# Fitting a helical minibinder to a YkoF domain protein

This site poses a problem of mixed chemistry. A tyrosine ring, a methionine and several aliphatic side chains lie beside loops carrying charged groups and backbone amides. A binder has to cover the greasy parts while compensating any polar group that it takes out of water.

The target is a bacterial protein annotated as containing a putative thiamin/hydroxymethyl pyrimidine-binding YkoF domain, and the minibinder has 94 residues. Every structure and outcome here reflects how a structure prediction model sees the interface, and none comes from an experiment.

Target sequence: MNVQAQISIYPLKVDSLSEPIEQFCGVLETHGLEVQTRQMCSYLCGESDIVFKALKEAFDLVSGKYGVVMDLKISNACPAESH

Starting binder sequence: SNSGRSREYRERLRVLLKELKEAVDSGDFERGMRVGKEIVETVKELARVEGSEDVLEYADGLQTLLNLAIRTSDEKMKEAYLEIMIVVVKDLLH

Folding the sequences together gives this model.
């Protein structure tokens, strides 16, 4: 099923948010997801299996380098394609 | 007039950012959370004056971080959340 995700990744004890966020989003993009980045969150849509797999891998990458808090909202109400 | 109000709010944020850094550096996290509340309120007003959804997103993110800092009893986590707020405000002001 198709899902929409809103993701905020908060790296702890960093001087800048941009590098950890870029690394996180880069992993999402290697899974073929289109990531739309806003000031405090990123948006994407995709197949749920792909989205959850990509999120886990992106989280694992950044959590290996930084302490992180991830704020995640996922819904099936906005599929990647309309019906 | 809105550009003058916007400039005043941004200057206030620079003052509040310095106060937040000082509170965190001194380990006064109760003061840090009080300054954090003023920051969130100021960013919300800045968003309104500028008509900016981007600034409003900063306000929402800062509100979330402040709530996390208030809710945790772990002082290292309070410090970490307040330090994230510092970095977020710096990013907004950049």
């Amino acid at each position: 099923m198709n899902v929409q995700a809103q993701i905020s990744i908060y790296p702890l004890k960093v001087d800048s948010l941009s590098e950890p966020i870029e690394q996180f989003c880069g992993v999402l993009e290697t899974h073929g997801l289109e990531v739309q980045t806003r000031q405090m969150c990123s948006y994407l849509c995709g197949e749920s299996d792909i989205v959850f797999k990509a999120l886990k891998e992106a989280f694992d990458l950044v959590s290996g380098k930084y302490g992180v808090v991830m704020d995640l909202k996922i819904s099936n109400a906005c599929p990647a394609e309309s019906h | 007039s809105n550009s003058g109000r916007s400039r005043e709010y941004r200057e206030r944020l620079r003052v509040l950012l310095k106060e937040l850094k000082e509170a965190v550096d001194s380990g006064d996290f109760e003061r840090g959370m009080r300054v954090g509340k003023e920051i969130v309120e100021t960013v919300k007003e800045l968003a309104r004056v500028e008509g900016s959804e981007d600034v409003l997103e900063y306000a929402d993110g800062l509100q979330t971080l402040l709530n996390l800092a208030i809710r945790t009893s772990d002082e290292k986590m309070k410090e970490a959340y307040l330090e994230i707020m510092i970095v977020v405000v710096k990013d907004l002001l950049h």

The binder starts out using its third and fourth helices. On helix 3, D54 and Y58 hydrogen bond to target Q39, Y58 also lies against target M40, and L65 meets target Y10. On helix 4, A80 contacts target L12, I84 sits against target Y10 and L12, V87 covers target D15, S16 and L17, and V88 meets target M40. Each design is made from, and compared with, the best sequence so far, which I call the parent sequence.

## Design 1: D54L + Y81F

Binder D54 hydrogen bonds to target Q39, while Y81, on helix 4, only grazes target V69. The calculation is indifferent to replacing both. L54 stays against Q39 without the hydrogen bond, and F81 settles onto V69. Either both changes are minor or the better packing offsets the lost bond.

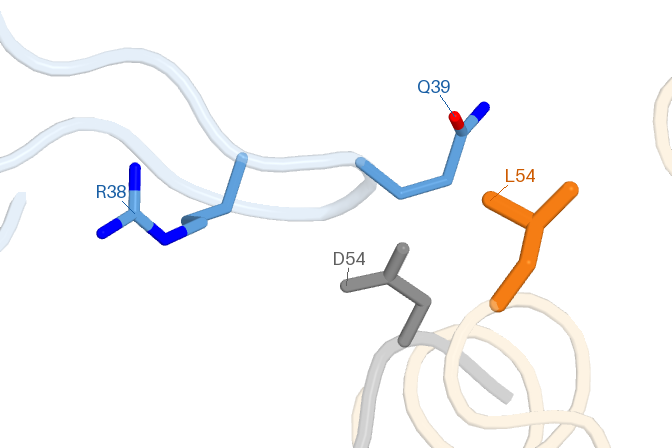
D54L beside target R38 and Q39, with the old side chain in gray, the new one in orange and target residues in blue. The close-ups each come from a single predicted structure, whose polar contacts are dashed; the description keeps to bonds found in a majority of the models.

## Design 2: K90N

Binder K90, late in helix 4, has only a marginal contact with target D15. With asparagine there, the design comes out level with the parent sequence. N90 finds no lasting partner, which suggests that the lysine's charge contributes little in this pose.

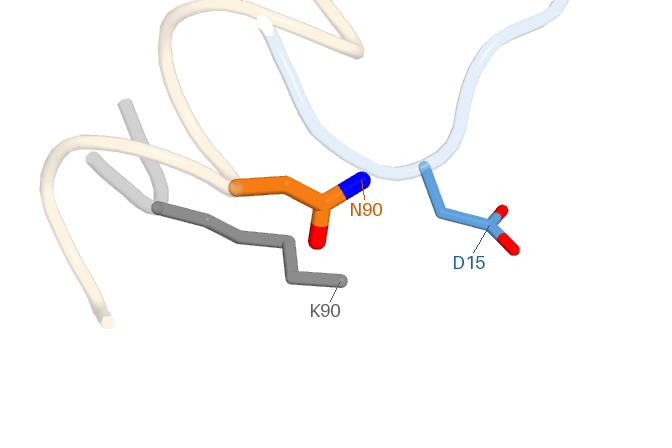
K90N, shown with target D15.

## Design 3: M77E

This substitution puts a charge on helix 4, where M77 brushes target L12. It is neither favored nor disfavored by the calculation. E77 makes no consistent contact with the target, and although binder E57 now rests on target M40, there is no net gain.

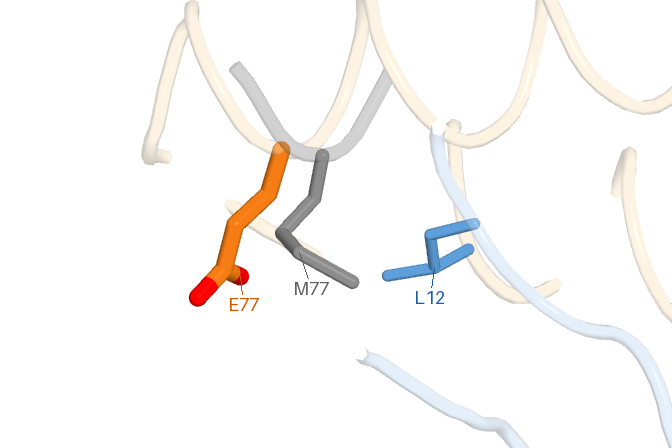
M77E, shown with target L12.

## Design 4: Y81L + I84P

On helix 4, Y81 skims target V69 and I84 lies against target Y10 and L12. The calculation shows no preference between this design and the parent sequence. L81 packs against V69, P84 keeps the isoleucine's partners, and binder V88 reaches Y10. Proline usually strains a helix, so its compact shape may be compensating for that cost.

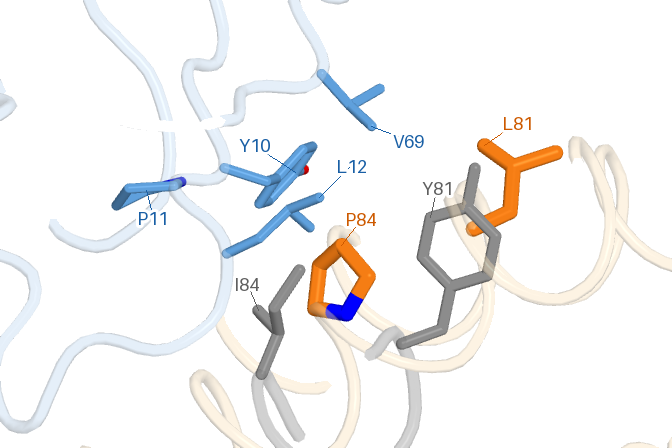
I84P and Y81L among target Y10, P11, L12 and V69.

## Design 5: G61M + V87G

Binder G61, on helix 3, is just within reach of target Y10 and M40, and V87 covers target D15, S16 and L17. The pair is disfavored by the calculation. The binder can no longer be placed reliably, so there are no new contacts to read. Methionine may crowd the interface, while glycine removes packing surface and tends to loosen a helix. Either could be responsible.

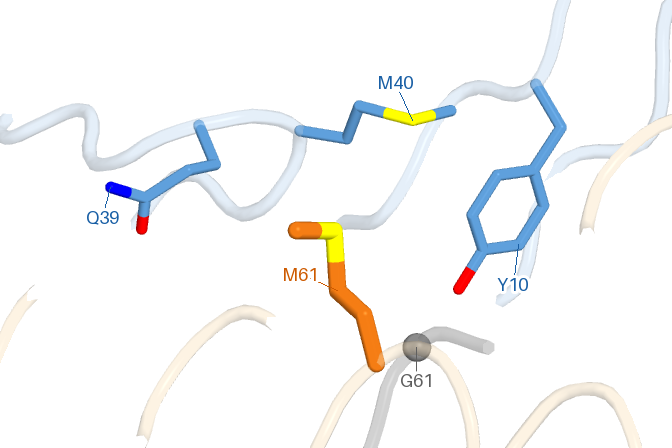
G61M with target Y10, Q39 and M40.

## Design 6: K90R

Here binder K90, at the fringe of target D15, keeps its charge but becomes arginine. The result is essentially unchanged. R90 engages D15 no more closely than lysine does, in keeping with a peripheral position.

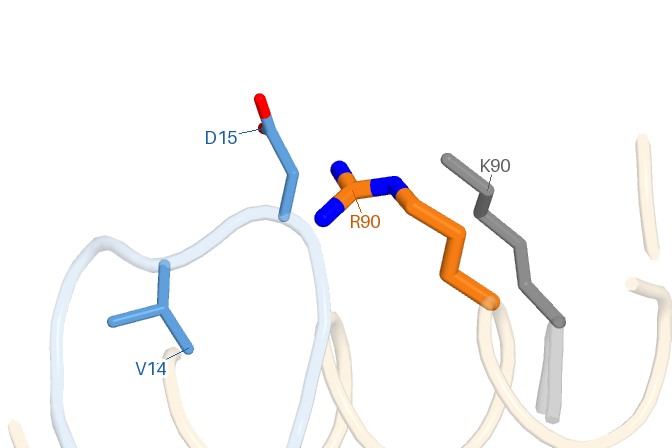
K90R near target V14 and D15.

## Design 7: T64S + I84A

Both substitutions trim side chains: T64, on helix 3, lightly touches target Y10, and I84 presses on target Y10 and L12. This design is strongly favored by the calculation and becomes the parent sequence.

The binder shifts on the target. S64 hydrogen bonds to target D71, and A84 stays against Y10. Binder E83 and V87 take over the contact with L12, and V88 reaches Y10. A plausible reading is that isoleucine acts as a spacer, and that trimming it lets its neighbors settle. The new serine bond may matter too, so the credit belongs to the pair.

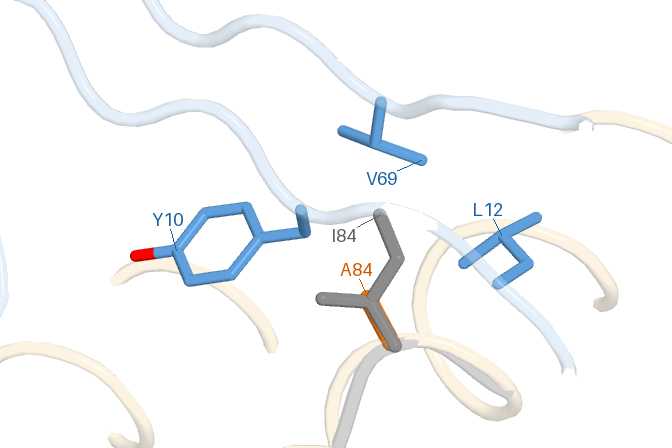
I84A with target Y10, L12 and V69, the old binder overlaid on the new pose.

## Design 8: E83W + K90E

Binder E83 now rests on target L12, and K90 sits at the edge of target V14 and D15. The calculation strongly disfavors this pair. No dependable pose emerges, so any explanation is tentative: tryptophan may be too large beside the loop, and E90 may be repelled by D15.

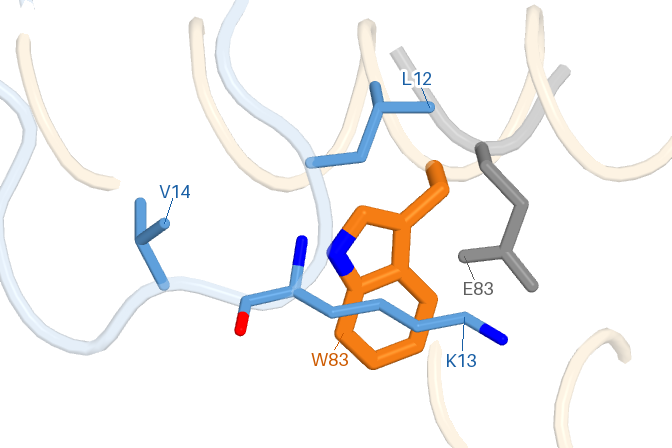
E83W next to target L12, K13 and V14.

## Design 9: D54P + Y58L

In the parent sequence, D54 only grazes target Q39, whereas Y58 hydrogen bonds to it and packs against both Q39 and target M40. The design is heavily disfavored by the calculation. P54 contacts Q39 and L58 keeps the tyrosine's packing partners, but the hydrogen bond is gone. That loss, strain from proline in helix 3, or both could account for the result.

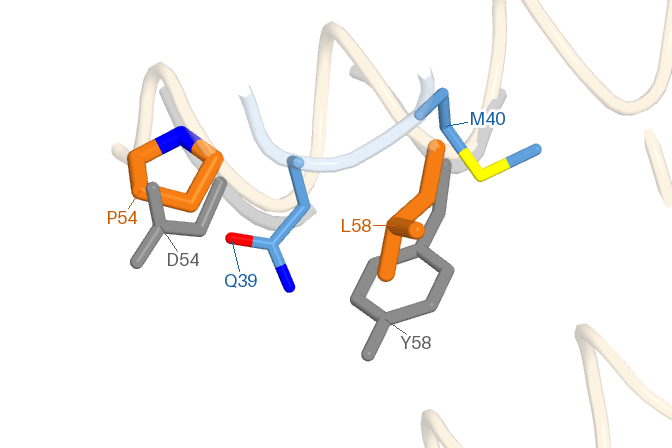
Y58L and D54P with target Q39 and M40.

## Design 10: E57M + A80M

Binder E57, on helix 3, forms a salt bridge with target R38 and a hydrogen bond to the backbone of target Q39. A80 is in loose contact with target L12 and V69. Methionine at both positions is strongly disfavored by the calculation.

M57 merely leans on R38, M80 gains nothing, and binder E83 leaves L12. The missing carboxylate is a likely cause, since methionine has similar reach but cannot replace its polar interactions. The pair does not isolate that effect.

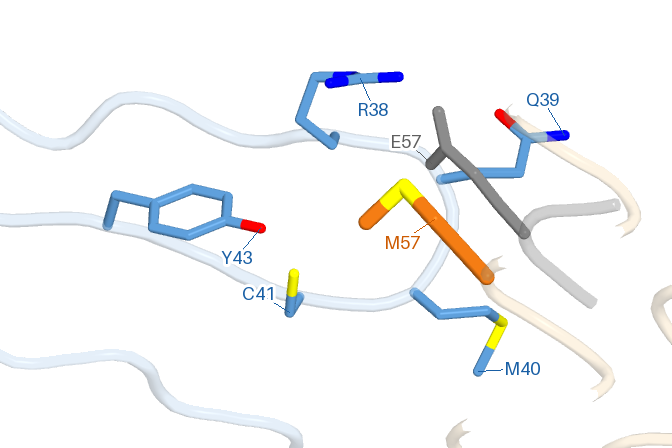
E57M with target R38, Q39, M40, C41 and Y43.

## Design 11: A84L

This single substitution restores bulk where binder A84 meets target Y10. The calculation disfavors it. L84 still contacts Y10, but the pose moves: binder E83 and V87 lose target L12, and V88 loses Y10. New contacts from binder D54 and E57 to target R38, and from L68 to Y10, do not make up the difference. The lost contacts are those gained in design 7, which supports the idea that a small residue at 84 lets helix 4 seat better.

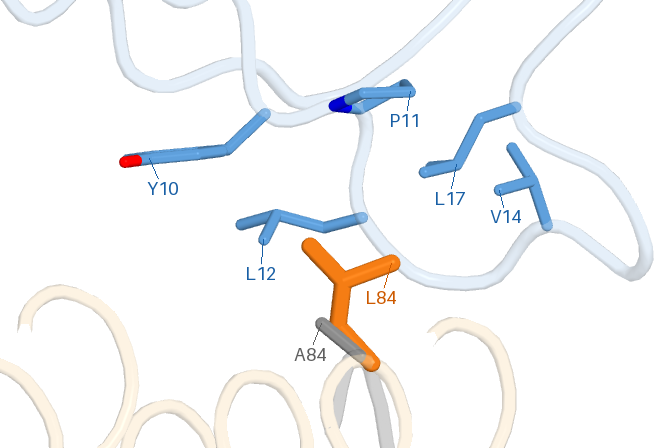
A84L with target Y10, P11, L12, V14 and L17, the old binder superimposed on the new pose.

## Design 12: G61S + H94N

Binder G61 scarcely reaches target Y10, and H94, at the C terminus, has no stable partner. This design is favored by the calculation, and both substitutions are carried forward.

S61 hydrogen bonds to Y10 and packs against it and target M40. Binder E57 also gains packing with M40 and a hydrogen bond to its backbone, while N94 only brushes target D15. The contacts point to serine filling a small polar gap, although neither substitution is tested alone.

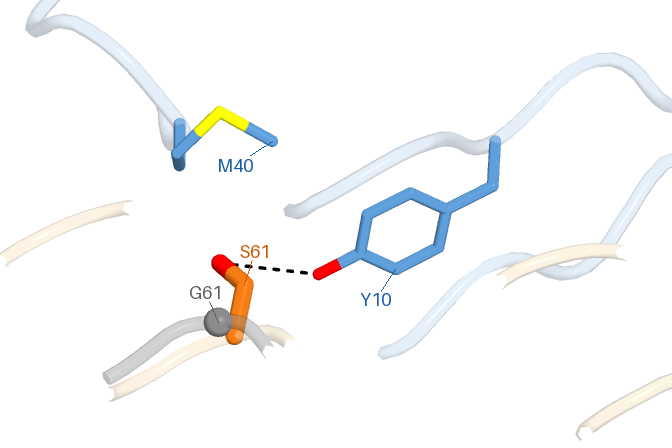
G61S beside target Y10 and M40.

## Design 13: S73D

S73 lies in a binder loop and makes no sustained contact with the target. Aspartate leaves the outcome about where it was. D73 has no partner either, as expected for a position outside the interface.

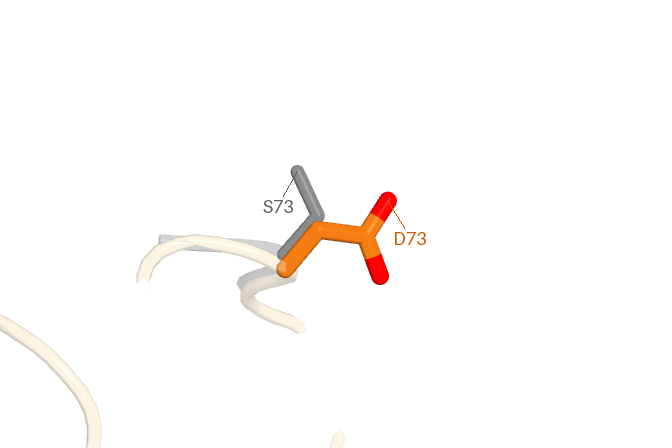
S73D, with no target residue near enough to be drawn.

## Design 14: S61M + A84F

Binder S61 hydrogen bonds to target Y10 and touches target M40, and A84 also rests on Y10. Enlarging both is strongly disfavored by the calculation.

M61 keeps the packing but loses the hydrogen bond, and F84 spreads over target Y10, P11, L17 and M40. The pose shifts, and binder D54 gains polar contacts with target R38 and Q39. Meanwhile binder E57, V87 and V88 lose their packing on target M40, L12 and Y10, respectively. The large side chains seem to collect contacts at their neighbors' expense.

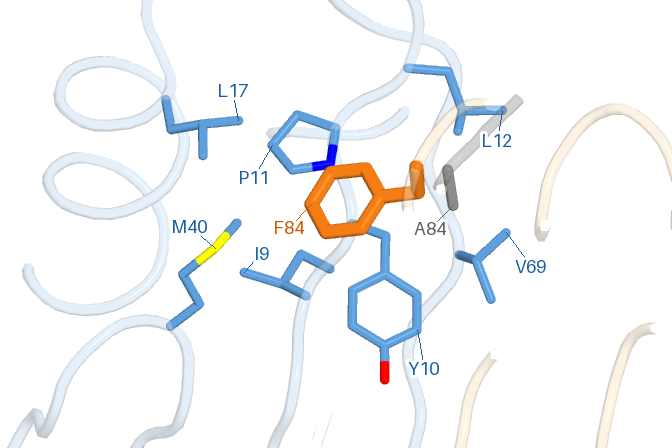
A84F among target I9, Y10, P11, L12, L17, M40 and V69.

## Design 15: E57M + A80S

Binder E57 now hydrogen bonds to the backbone of target Q39 and M40, while A80 remains at the margin of target L12 and V69. The calculation disfavors the combination.

M57 lies against target R38 and Q39 without the backbone bonds, and S80 stays marginal. Binder Y58, S61 and V88 all lose M40, despite new polar contacts from D54 to R38 and Q39 and from E79 to target K13. This suggests that the glutamate helps hold the M40 loop against the binder.

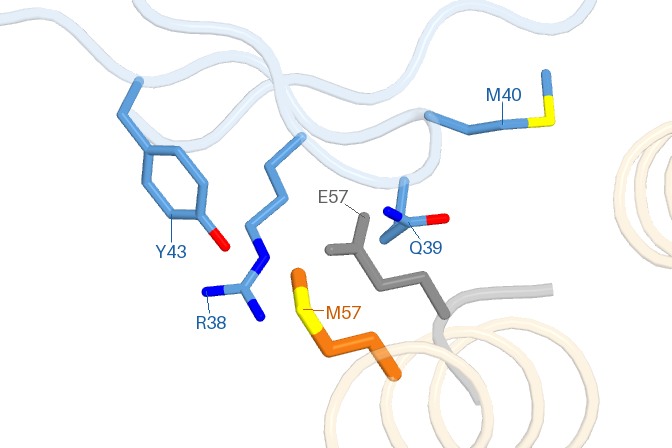
E57M alongside target R38, Q39, M40 and Y43.

## Design 16: S61W + E83W

Tryptophan replaces both binder S61, which contacts target Y10 and M40, and E83, which lies on target L12 and K13. The design is sharply disfavored by the calculation. It yields no trustworthy placement, and crowding is a reasonable guess. Every design with a bulky replacement at 61 or 83 fares poorly, though each also carries a second substitution.

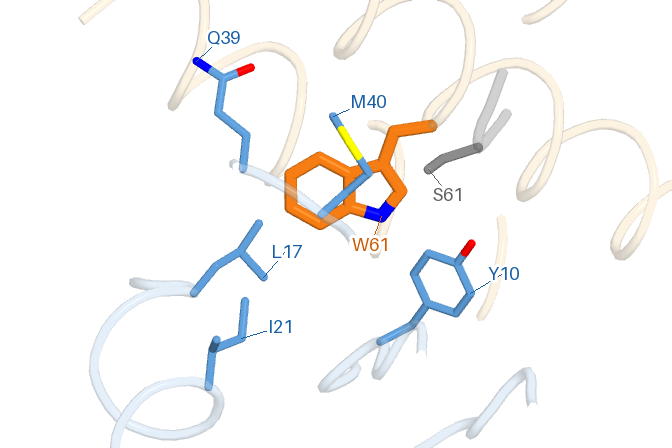
S61W with target Y10, L17, I21, Q39 and M40.

## Design 17: E57K

This substitution reverses the charge of binder E57, which bonds to the backbone of target Q39 and M40. It is disfavored by the calculation.

K57 hydrogen bonds to target Y43 instead. Binder S61 loses its bond to target Y10 and its contact with M40, and K90 loses a bond to the backbone of target V14, although D91 picks up M40. Here position 57 is isolated. Lysine cannot accept hydrogen bonds from backbone NH groups and brings positive charge near target R38, which probably explains the preference for glutamate.

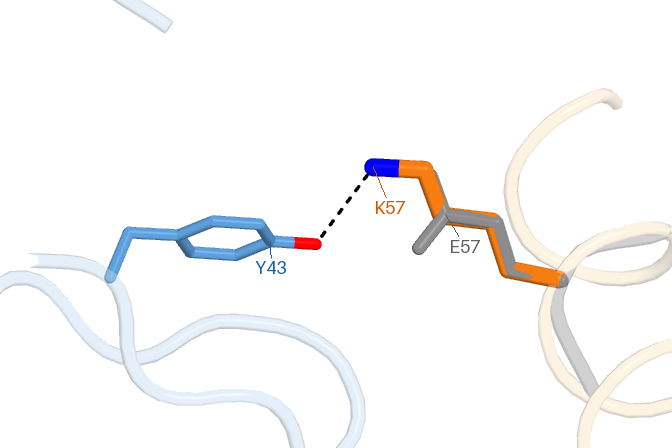
E57K with target Y43, the old binder laid over the new pose.

## Design 18: Y58M + D91M

Binder Y58 hydrogen bonds to target Q39 and packs against it and target M40, while D91, on helix 4, touches target L17. The calculation rates this design on a par with the parent sequence, which is retained.

M58 keeps the packing. M91 reaches target Y10, L17 and M40, with a backbone hydrogen bond to Q39. Binder D54 and E79 gain salt bridges to target R38 and K13, and V87 meets Y10, but E57 lets go of Q39. Gains and losses may cancel, and the tyrosine's hydrogen bond appears dispensable in this setting.

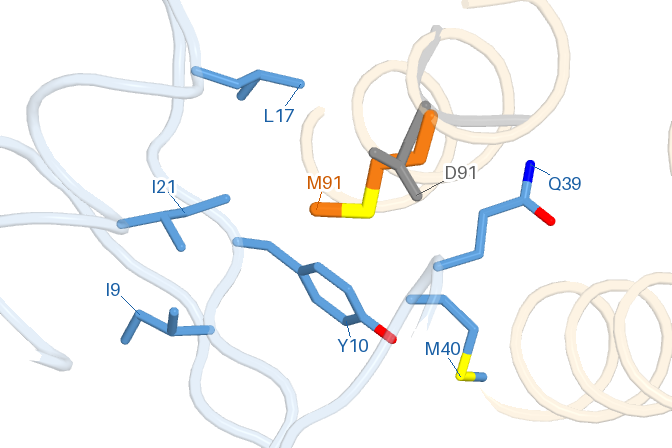
D91M with target I9, Y10, L17, I21, Q39 and M40, the old binder aligned to the new pose.

## Design 19: V87S

Binder V87 makes hydrophobic contact with target L12 and L17. Serine in its place is favored by the calculation and is kept.

S87 hydrogen bonds to the backbone of target P11 and K13. Binder K90 trades its bond to the backbone of target V14 for contact with D15, and D91 gains a hydrogen bond to target S16. Loops often leave backbone groups unpaired, so a small hydroxyl may suit this spot better than valine does, despite the leucines nearby.

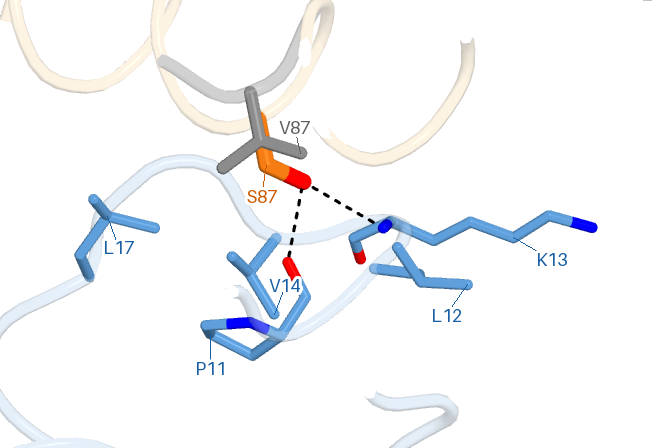
V87S with target P11, L12, K13, V14 and L17.

## The resulting binder

Design 19 is the best overall. It carries G61S + T64S + I84A + V87S + H94N, is strongly favored by the calculation over the start, and has a confidently predicted interface.

Final binder sequence: SNSGRSREYRERLRVLLKELKEAVDSGDFERGMRVGKEIVETVKELARVEGSEDVLEYADSLQSLLNLAIRTSDEKMKEAYLEAMISVVKDLLN

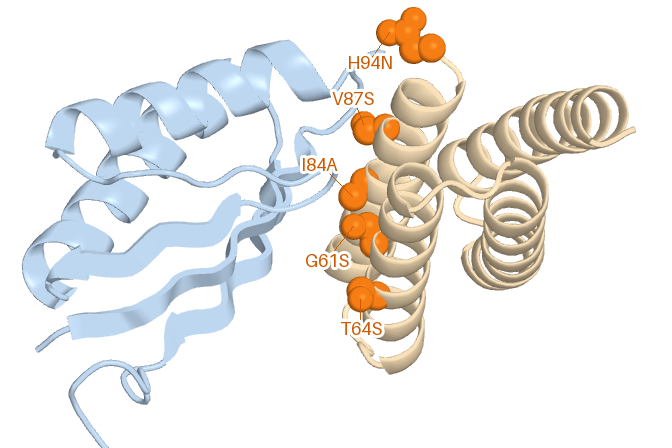
The whole final complex, with the target in pale blue, the binder in pale orange and side chains that differ from the start as orange spheres.

## What this target wants from a binder

Around target Y10, the predictions favor small side chains: alanine at binder position 84 and a hydrogen-bonding serine at 61, with L65 and V88 supplying hydrophobic cover. Alanine outperforms leucine in a direct comparison, whereas S61 and S64 are supported only as members of pairs.

At the target loop from R38 to M40, they favor glutamate at binder position 57, which pairs with R38 and bonds to the backbone. Binder D54 and Y58 pack alongside it, and methionine is tolerated at 58 when accompanied by D91M.

Along target P11 to L17, they favor polar partners. Serine at binder position 87 bonds to the backbone, E83 lies on L12 and K13, and D91 bonds to S16 and the L17 backbone. Binder K90 ends up in a salt bridge with D15, although it seems to matter little in the starting pose.

The predictions argue against bulk at 84 and against giving up the carboxylate at 57. Paired substitutions also cast doubt on large residues at 61 or 83, proline at 54 with leucine at 58, glycine at 87 and glutamate at 90. Overall, the modelled interface prefers side chains compact enough to let both helices settle, with polar groups placed to meet the target's loop backbone.